The starting design was a 71-residue minibinder that set its first helix and the following loop against an Actinomycetes target, the Activator of Hsp90 ATPase homologue 1/2-like C-terminal domain-containing protein.

Target sequence: MLTASGTTDDGRFRLRFERDLHHPPATVWRALTEVDELRRWFVDMLDYERTVFAATPGAELRFVPRAEYAGLPVGLGVVTEAEPPRLLEYTWGDETLRWELTGDGSGGCRLVFTAVFPYRGDAAPNAAGWHVGLERLVAILDGREYDLSGLTELEADYARLFA

Starting binder: MKSKEEERKEAYEMFERYIFIIKRYPGMNKKETIKKLIEDLKNPVDNPGIKIMKKFKDEIIPLFEKVLKKL

Predicted structure:
Amino acid sequence: MLTASGTTDDGRFRLRFERDLHHPPATVWRALTEVDELRRWFVDMLDYERTVFAATPGAELRFVPRAEYAGLPVGLGVVTEAEPPRLLEYTWGDETLRWELTGDGSGGCRLVFTAVFPYRGDAAPNAAGWHVGLERLVAILDGREYDLSGLTELEADYARLFA
Amino acid sequence: MKSKEEERKEAYEMFERYIFIIKRYPGMNKKETIKKLIEDLKNPVDNPGIKIMKKFKDEIIPLFEKVLKKL
């Protein structure tokens, strides 16, 4: 769930999501870092055979669109922090994505996800997109299907929240 | 054999997919991306998504221009 949002000290906008997961940090880490896992829940428009992603500090990332979307640019990024299985931070253009995992002592973990981006005007679509992405992540970890109906209503709800 | 009506529907659906992605794709210069897409629709390009929309470019280009003006 979205637990915080607001303008950063440098004038960018930040969204923070938190989830309690029923899977240990190492299991969730593989879902965040292995391309074969990312293709099941992460950004749908990517070509996961051509996308370059490695969770090591300094690694250069390439987020390659699928062929029908090749009119859109290749996304470029860099891994700025990686401490398996607890911390991953990387850039995607002018956005920063940060994933933190803390074991709960009972075989699960708490996930904290933070997205920072330049424009408050993008907050609603970004929040809706990551909300759905996190629901998909939980669904693949739990071995269940996720119903994507209601995305338009979700974006409208976030637009009212950030108004 | 697809009807002209079916092809028009496909072109509009591809436009909507592009707009959906543009609104949510991290790190994108949205204005420059939309400007490039408008130019791609006016020129020969080997891109299946652009080719679908290009069949109805006289209707699709104004839609992209409207989005561009709102950014």

On helix 1, binder Tyr18, Ile21 and Ile22 gathered around target Leu72, while binder Lys23 and Arg24 formed salt bridges with target Glu155. In the loop, binder Tyr25 and Pro26 lay against target Trp92. All structures and binding effects described here were computed, and none was measured.

The first variant carried Met14Arg/Asn47Ser/Pro48Ile. Binder Asn47 had rested on target Ala70, whereas binder Met14 and Pro48 only grazed the same target loop. The combination was predicted to weaken binding. Arg14 gained a hydrogen bond to the backbone of target Glu68, and binder Tyr18 engaged target Ala70, but Ser47 hardly reached that alanine. The new contacts apparently did not repay the cost of the substitutions.

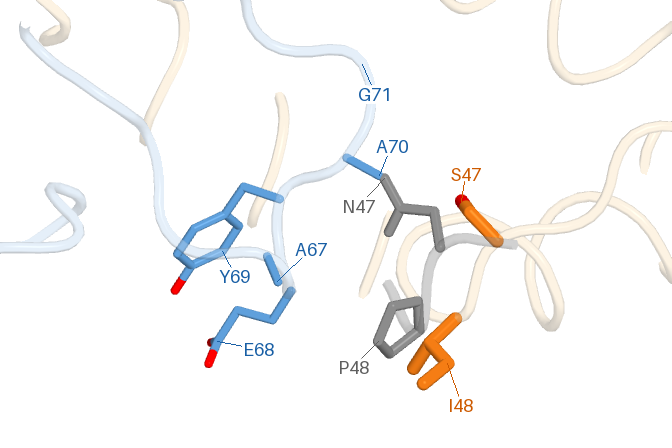
Asn47Ser/Pro48Ile near target Ala67 and Ala70, with old side chains in gray, new ones in orange and target residues in blue. Dashes in these pictures mark polar contacts in a single prediction; the text follows the consensus of the predictions, so the two can differ.

Tyr25Ile/Gly49His replaced a tyrosine that packed against target Met45 and Trp92 and hydrogen-bonded to the target backbone, along with a glycine that brushed target Glu68. Predicted binding weakened greatly. Ile25 kept the packing without the hydrogen bonds, His49 engaged target Glu68 and Tyr69, and binder Leu37 left target Gly71. Either the lost bonds or the added bulk at position 49 could have been responsible.

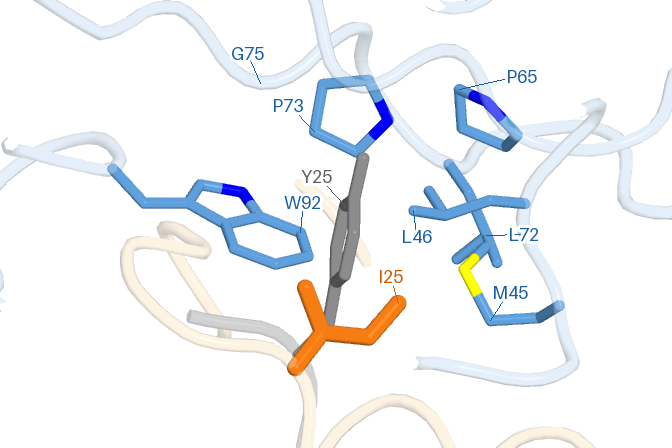
Tyr25Ile among target Met45, Pro73 and Trp92.

In Phe20Leu/Leu37Val, the original phenylalanine had leaned on target Leu151 and the leucine on target Gly71. This pair was predicted to weaken binding sharply. Leu20 scarcely reached its partner, and Val37 only skimmed target Leu72. Both remained hydrophobic, so the likely problem was reach: nonpolar side chains contribute most when they fit closely.

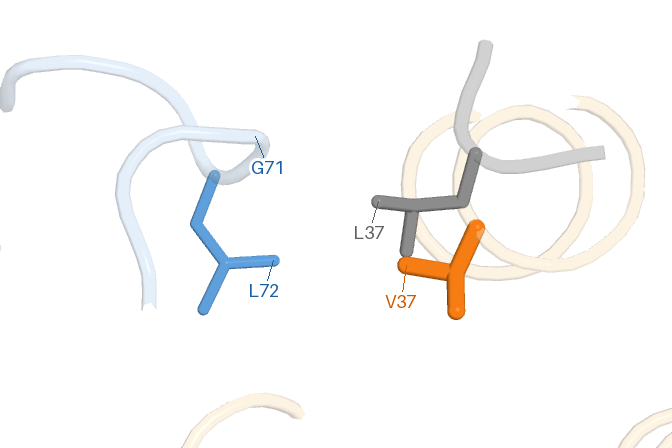
Leu37Val beside target Gly71 and Leu72.

Next came Ile21Met/Ile22Tyr/Pro48Ile. Both original isoleucines had touched target Leu72, with Ile21 also covering target Met45 and Tyr69; the proline was peripheral. A large weakening of binding was predicted. Met21 lost Leu72, Tyr22 made only glancing contact with it, and Ile48 had no lasting partner. Compact, branched side chains may fit around this target leucine better, although no mutation was isolated.

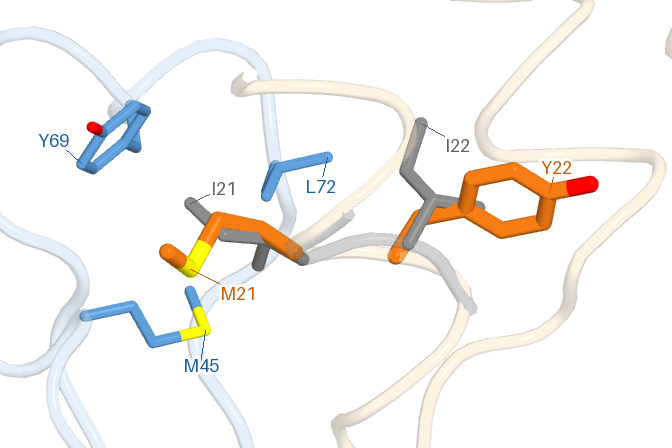
Ile21Met/Ile22Tyr with target Met45, Tyr69 and Leu72.

Lys23Glu/Tyr25Phe/Lys30Glu reversed the charges that had paired with target Glu155 and Asp122, and removed the hydroxyl from the tyrosine that bonded to the target backbone. The variant was predicted to weaken binding severely, and it could not be placed reliably on the target. Repulsion between acidic side chains was a plausible cause, but could not be separated from the missing hydroxyl.

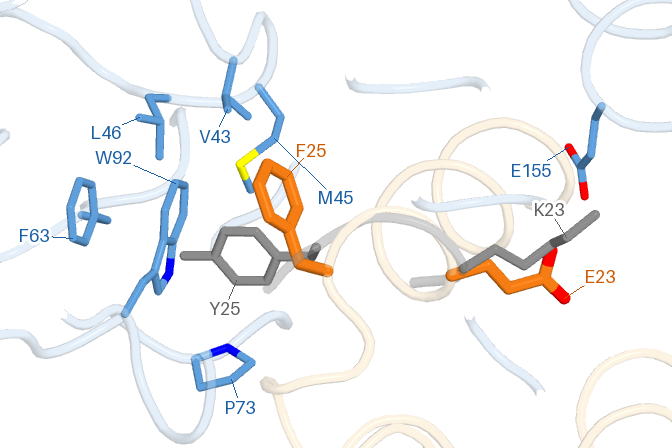
Tyr25Phe and Lys23Glu overlaid on the earlier design's pose, with target Met45, Trp92 and Glu155.

The single mutation Lys30Arg changed the helix 2 residue that formed a salt bridge with target Asp122. It was predicted to weaken binding. Arg30 preserved the bridge and added packing against the same aspartate, so the contacts did not explain the loss.

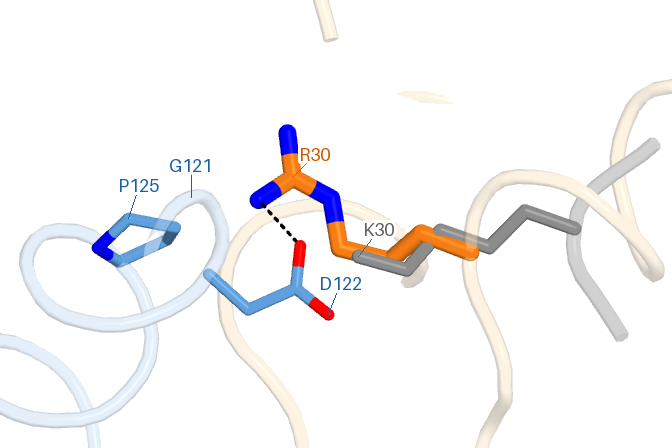
Lys30Arg near target Asp122 and Pro125.

Tyr18Gly/Gly27Tyr removed one aromatic ring and introduced another. Binder Tyr18 had lain across target Tyr69, Gly71 and Leu72 and bonded to the Glu68 backbone, while the backbone of Gly27 bonded to target Glu95. Modelled binding became much weaker, and no dependable arrangement of the complex emerged. Stripping away a broad contact, putting flexible glycine into a helix and crowding the loop could each have contributed.

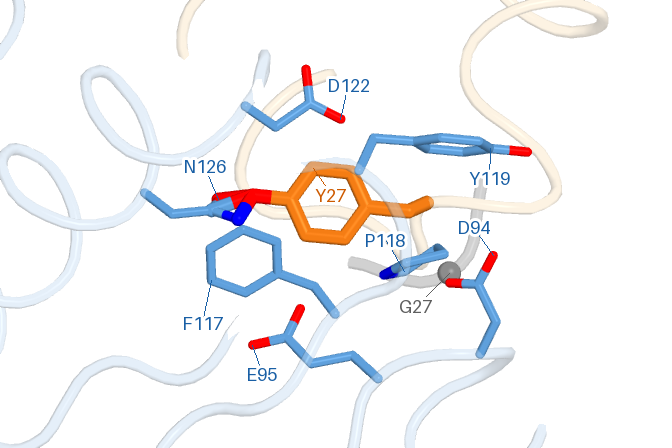
Gly27Tyr near target Glu95, Phe117 and Tyr119.

Met28Phe altered a loop residue resting on target Leu72. Predicted binding stayed about the same, and the starting design remained the best design so far. The ring spread over target Met45, Leu72 and Pro73, but binder Lys23 lost its salt bridge and binder Tyr25 exchanged some backbone bonds for contacts with target Val43 and Asp44. Gains and losses may have cancelled.

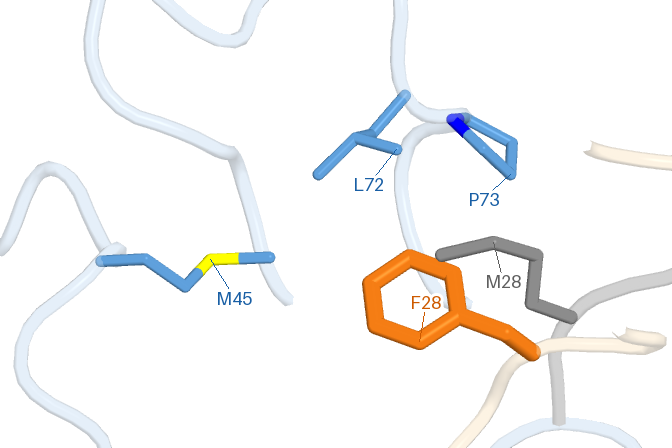
Met28Phe beside target Met45, Leu72 and Pro73.

Lys23Arg/Arg24Lys swapped the basic residues paired with target Glu155. The exchange was predicted to weaken binding substantially. The salt bridges survived, yet binder Tyr25 shifted toward target Val43, losing target Trp92 and some backbone bonds. Since net charge was unchanged, side-chain shape probably mattered here.

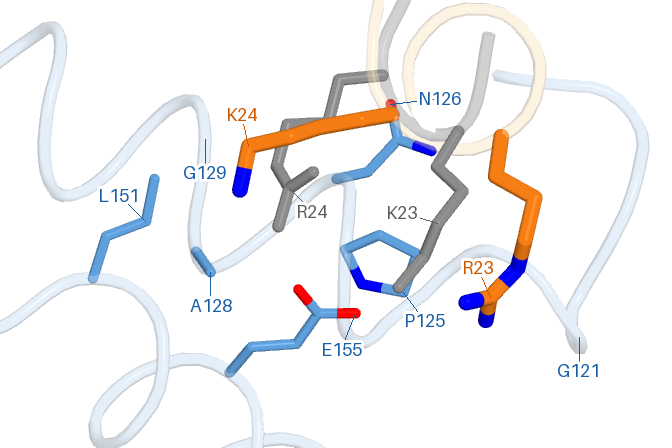
Lys23Arg/Arg24Lys with target Pro125, Leu151 and Glu155.

Ile21Val/Tyr25Arg/Pro26Thr changed residues that together had covered target Met45, Tyr69, Leu72 and Trp92. Binding was expected to weaken greatly, and the binder's position became uncertain. A shorter side chain, a charge beside nonpolar surface and the loss of proline's rigidity were all possible causes.

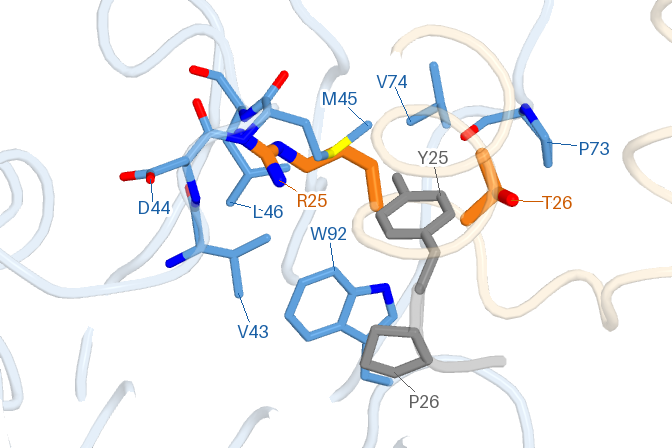
Tyr25Arg/Pro26Thr superimposed on the earlier design's pose, near target Met45, Pro73 and Trp92.

Arg24Tyr replaced a salt-bridge partner of target Glu155 with a neutral aromatic residue. This was predicted to strengthen binding, and the variant became the best design so far. Tyr24 hydrogen-bonded to Glu155 and packed against it and target Pro125 and Leu151. Tyrosine probably suited the site because its ring covered nonpolar surface while its hydroxyl kept a polar link. Elsewhere, binder Lys36 bonded to the backbone of target Gly71, and binder Tyr25 traded target Trp92 and some backbone bonds for target Val43 and Asp44.

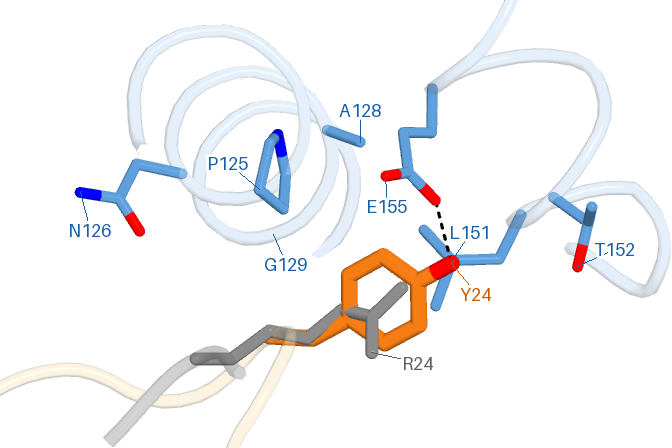
Arg24Tyr among target Pro125, Leu151 and Glu155.

On that background came Pro26His/Gly27Ser/Lys30Arg. The proline had nestled against target Val43, Trp92 and Trp130, the glycine had bonded to target Glu95, and the lysine had touched target Asp122. Together the mutations were predicted to weaken binding markedly. His26 found no stable partner and Ser27 barely met Glu95. Arg30 made a salt bridge to Asp122 and a hydrogen bond to target Asn126, apparently too little to offset the disengaged loop.

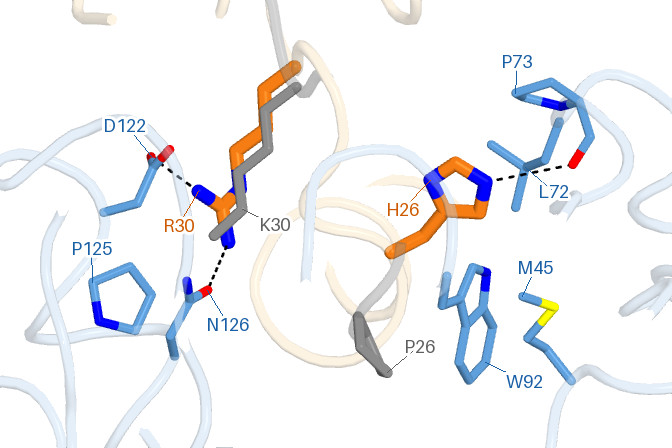
Pro26His and Lys30Arg with target Trp92, Asp122 and Asn126.

Arg17Glu/Tyr25Ala changed an arginine that contacted target Tyr69 and lay near target Arg66, plus the tyrosine now touching target Val43, Asp44 and Met45. The pair was predicted to strengthen binding, and both mutations were carried forward. Glu17 kept the packing and hydrogen bond with Tyr69, probably while relieving repulsion from Arg66. Ala25 only brushed Met45, and binder Lys36 lost its hydrogen bond, but the backbone of binder Pro26 regained one to target Trp92. A large residue at position 25 thus seemed dispensable in this setting, though neither mutation could be credited alone.

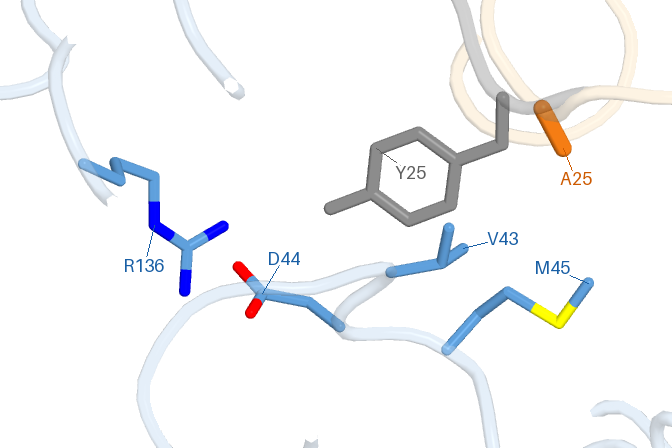
Tyr25Ala near target Val43, Asp44 and Met45.

Tyr18Ala/Phe20Asp/Lys23Leu ran along helix 1, where the old residues had engaged, respectively, the target loop from Glu68 to Leu72, target Leu151, and target Pro125 and Glu155. The prediction was for far weaker binding. Ala18 and Leu23 made only faint contact, and Asp20 made none that persisted. Binder Met14, Glu17 and Leu37 also lost interactions, although binder Thr33 reached target Pro73. Removing the large side chains probably loosened the helix's overall fit.

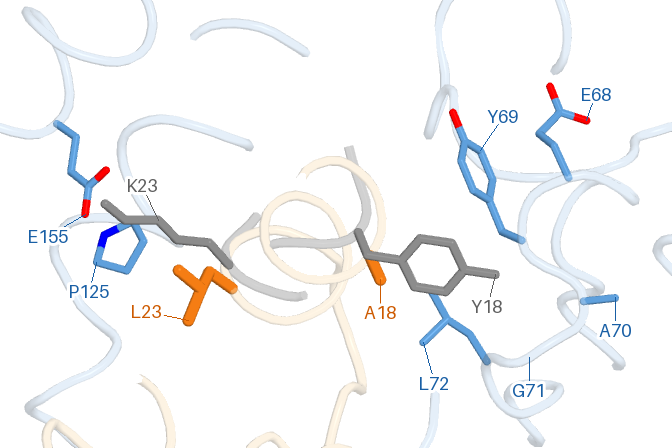
Tyr18Ala and Lys23Leu with target Tyr69, Leu72, Pro125 and Glu155.

In Pro26Ile/Leu37Gly, the proline had sat against target Val43, Trp92 and Trp130, and the leucine against target Gly71. These mutations were predicted to weaken binding considerably. Ile26 retained the tryptophans but lost Val43, Gly37 offered no steady contact, and binder Met14 and Tyr18 came away from target Tyr69. Leu37 may have supported that part of the interface, though the loop mutation could also have shifted it.

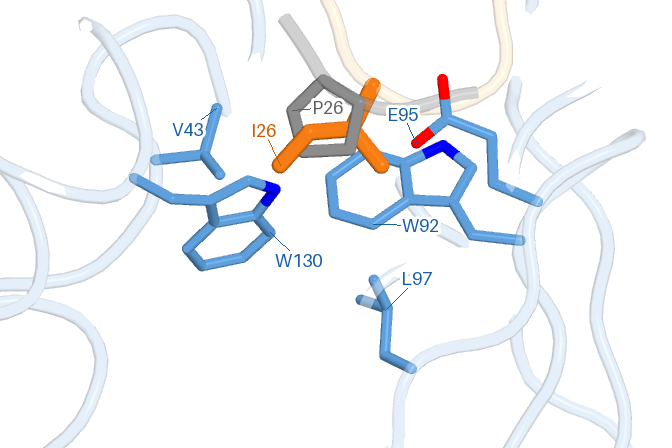
Pro26Ile beside target Val43, Trp92 and Trp130.

Glu7Leu/Met28Phe/Ile50Leu involved a glutamate without a regular target partner, a methionine now on target Pro73, and an isoleucine on target Gly71. The variant was predicted to strengthen binding and became the best design so far. Phe28 covered target Met45, Leu72 and Pro73, Leu50 kept Gly71, and Leu7 stayed off the interface; binder Pro26 lost its hydrogen bond. Broader aromatic packing may have helped, but Met28Phe alone had earlier made little difference, so the altered background or the accompanying mutations probably mattered.

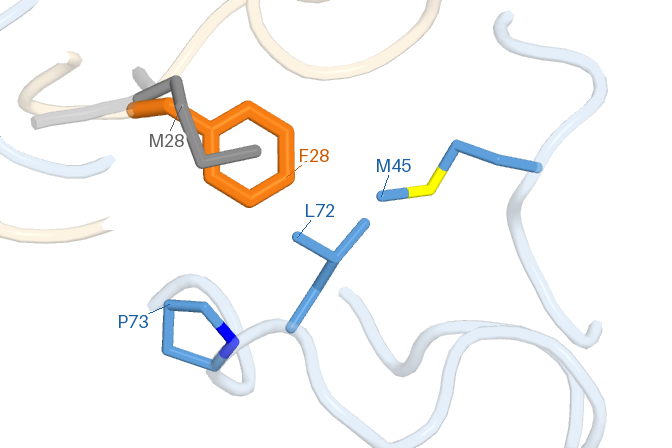
Met28Phe with target Met45, Leu72 and Pro73.

Glu13Lys/Asn29Asp changed a glutamate with no consistent target contact and an asparagine that grazed target Tyr119. Predicted binding was essentially unchanged, and neither mutation was kept. Lys13 remained unengaged, while Asp29 lay near the like-charged target Asp94 with no evident net penalty.

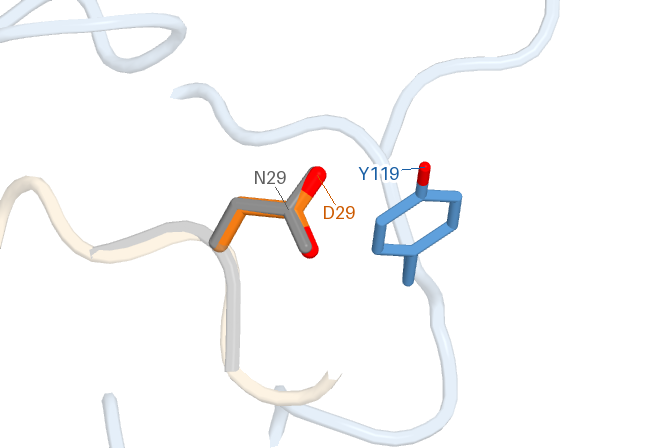
Asn29Asp next to target Tyr119.

The best design overall therefore carried Glu7Leu/Arg17Glu/Arg24Tyr/Tyr25Ala/Met28Phe/Ile50Leu. It was predicted to bind far more strongly than the starting design, and its interface was modelled with confidence.

Final binder: MKSKEELRKEAYEMFEEYIFIIKYAPGFNKKETIKKLIEDLKNPVDNPGLKIMKKFKDEIIPLFEKVLKKL

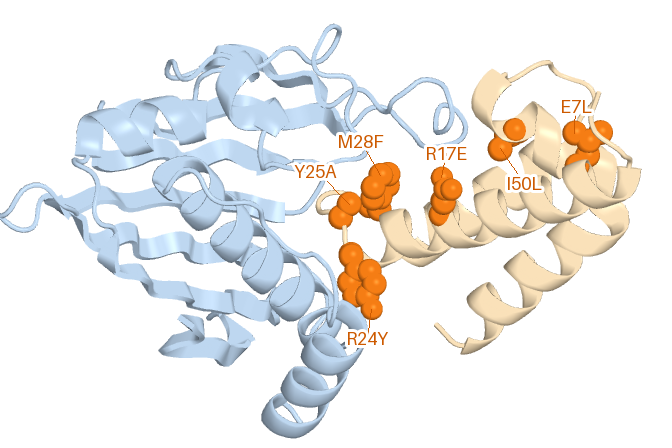
The whole final complex, with the target in pale blue, the binder in pale orange and side chains that differ from the start as orange spheres.

For this target, the predictions favored a closely fitting hydrophobic face on helix 1: binder Tyr18, Ile21 and Ile22 around target Tyr69 and Leu72, and binder Phe20 on target Leu151. The clearest single gain came from tyrosine at binder position 24, which combined packing with a hydrogen bond to target Glu155. In the loop, they favored binder Pro26 against target Trp92 and Trp130, and binder Gly27 beside target Glu95. Lysines at binder positions 23 and 30 suited target Glu155 and Asp122, while binder Leu37 and Leu50 covered target Gly71. An acid at binder position 17, a small residue at 25 and an aromatic at 28 were favored only as parts of combinations.

The predictions argued against shrinking the hydrophobic residues at binder positions 18, 20, 21 and 37, replacing the loop's proline and glycine, or making the interface lysines acidic, although this evidence came from grouped mutations. Even exchanges between lysine and arginine weakened predicted binding, so a matching charge was no guarantee of a good fit.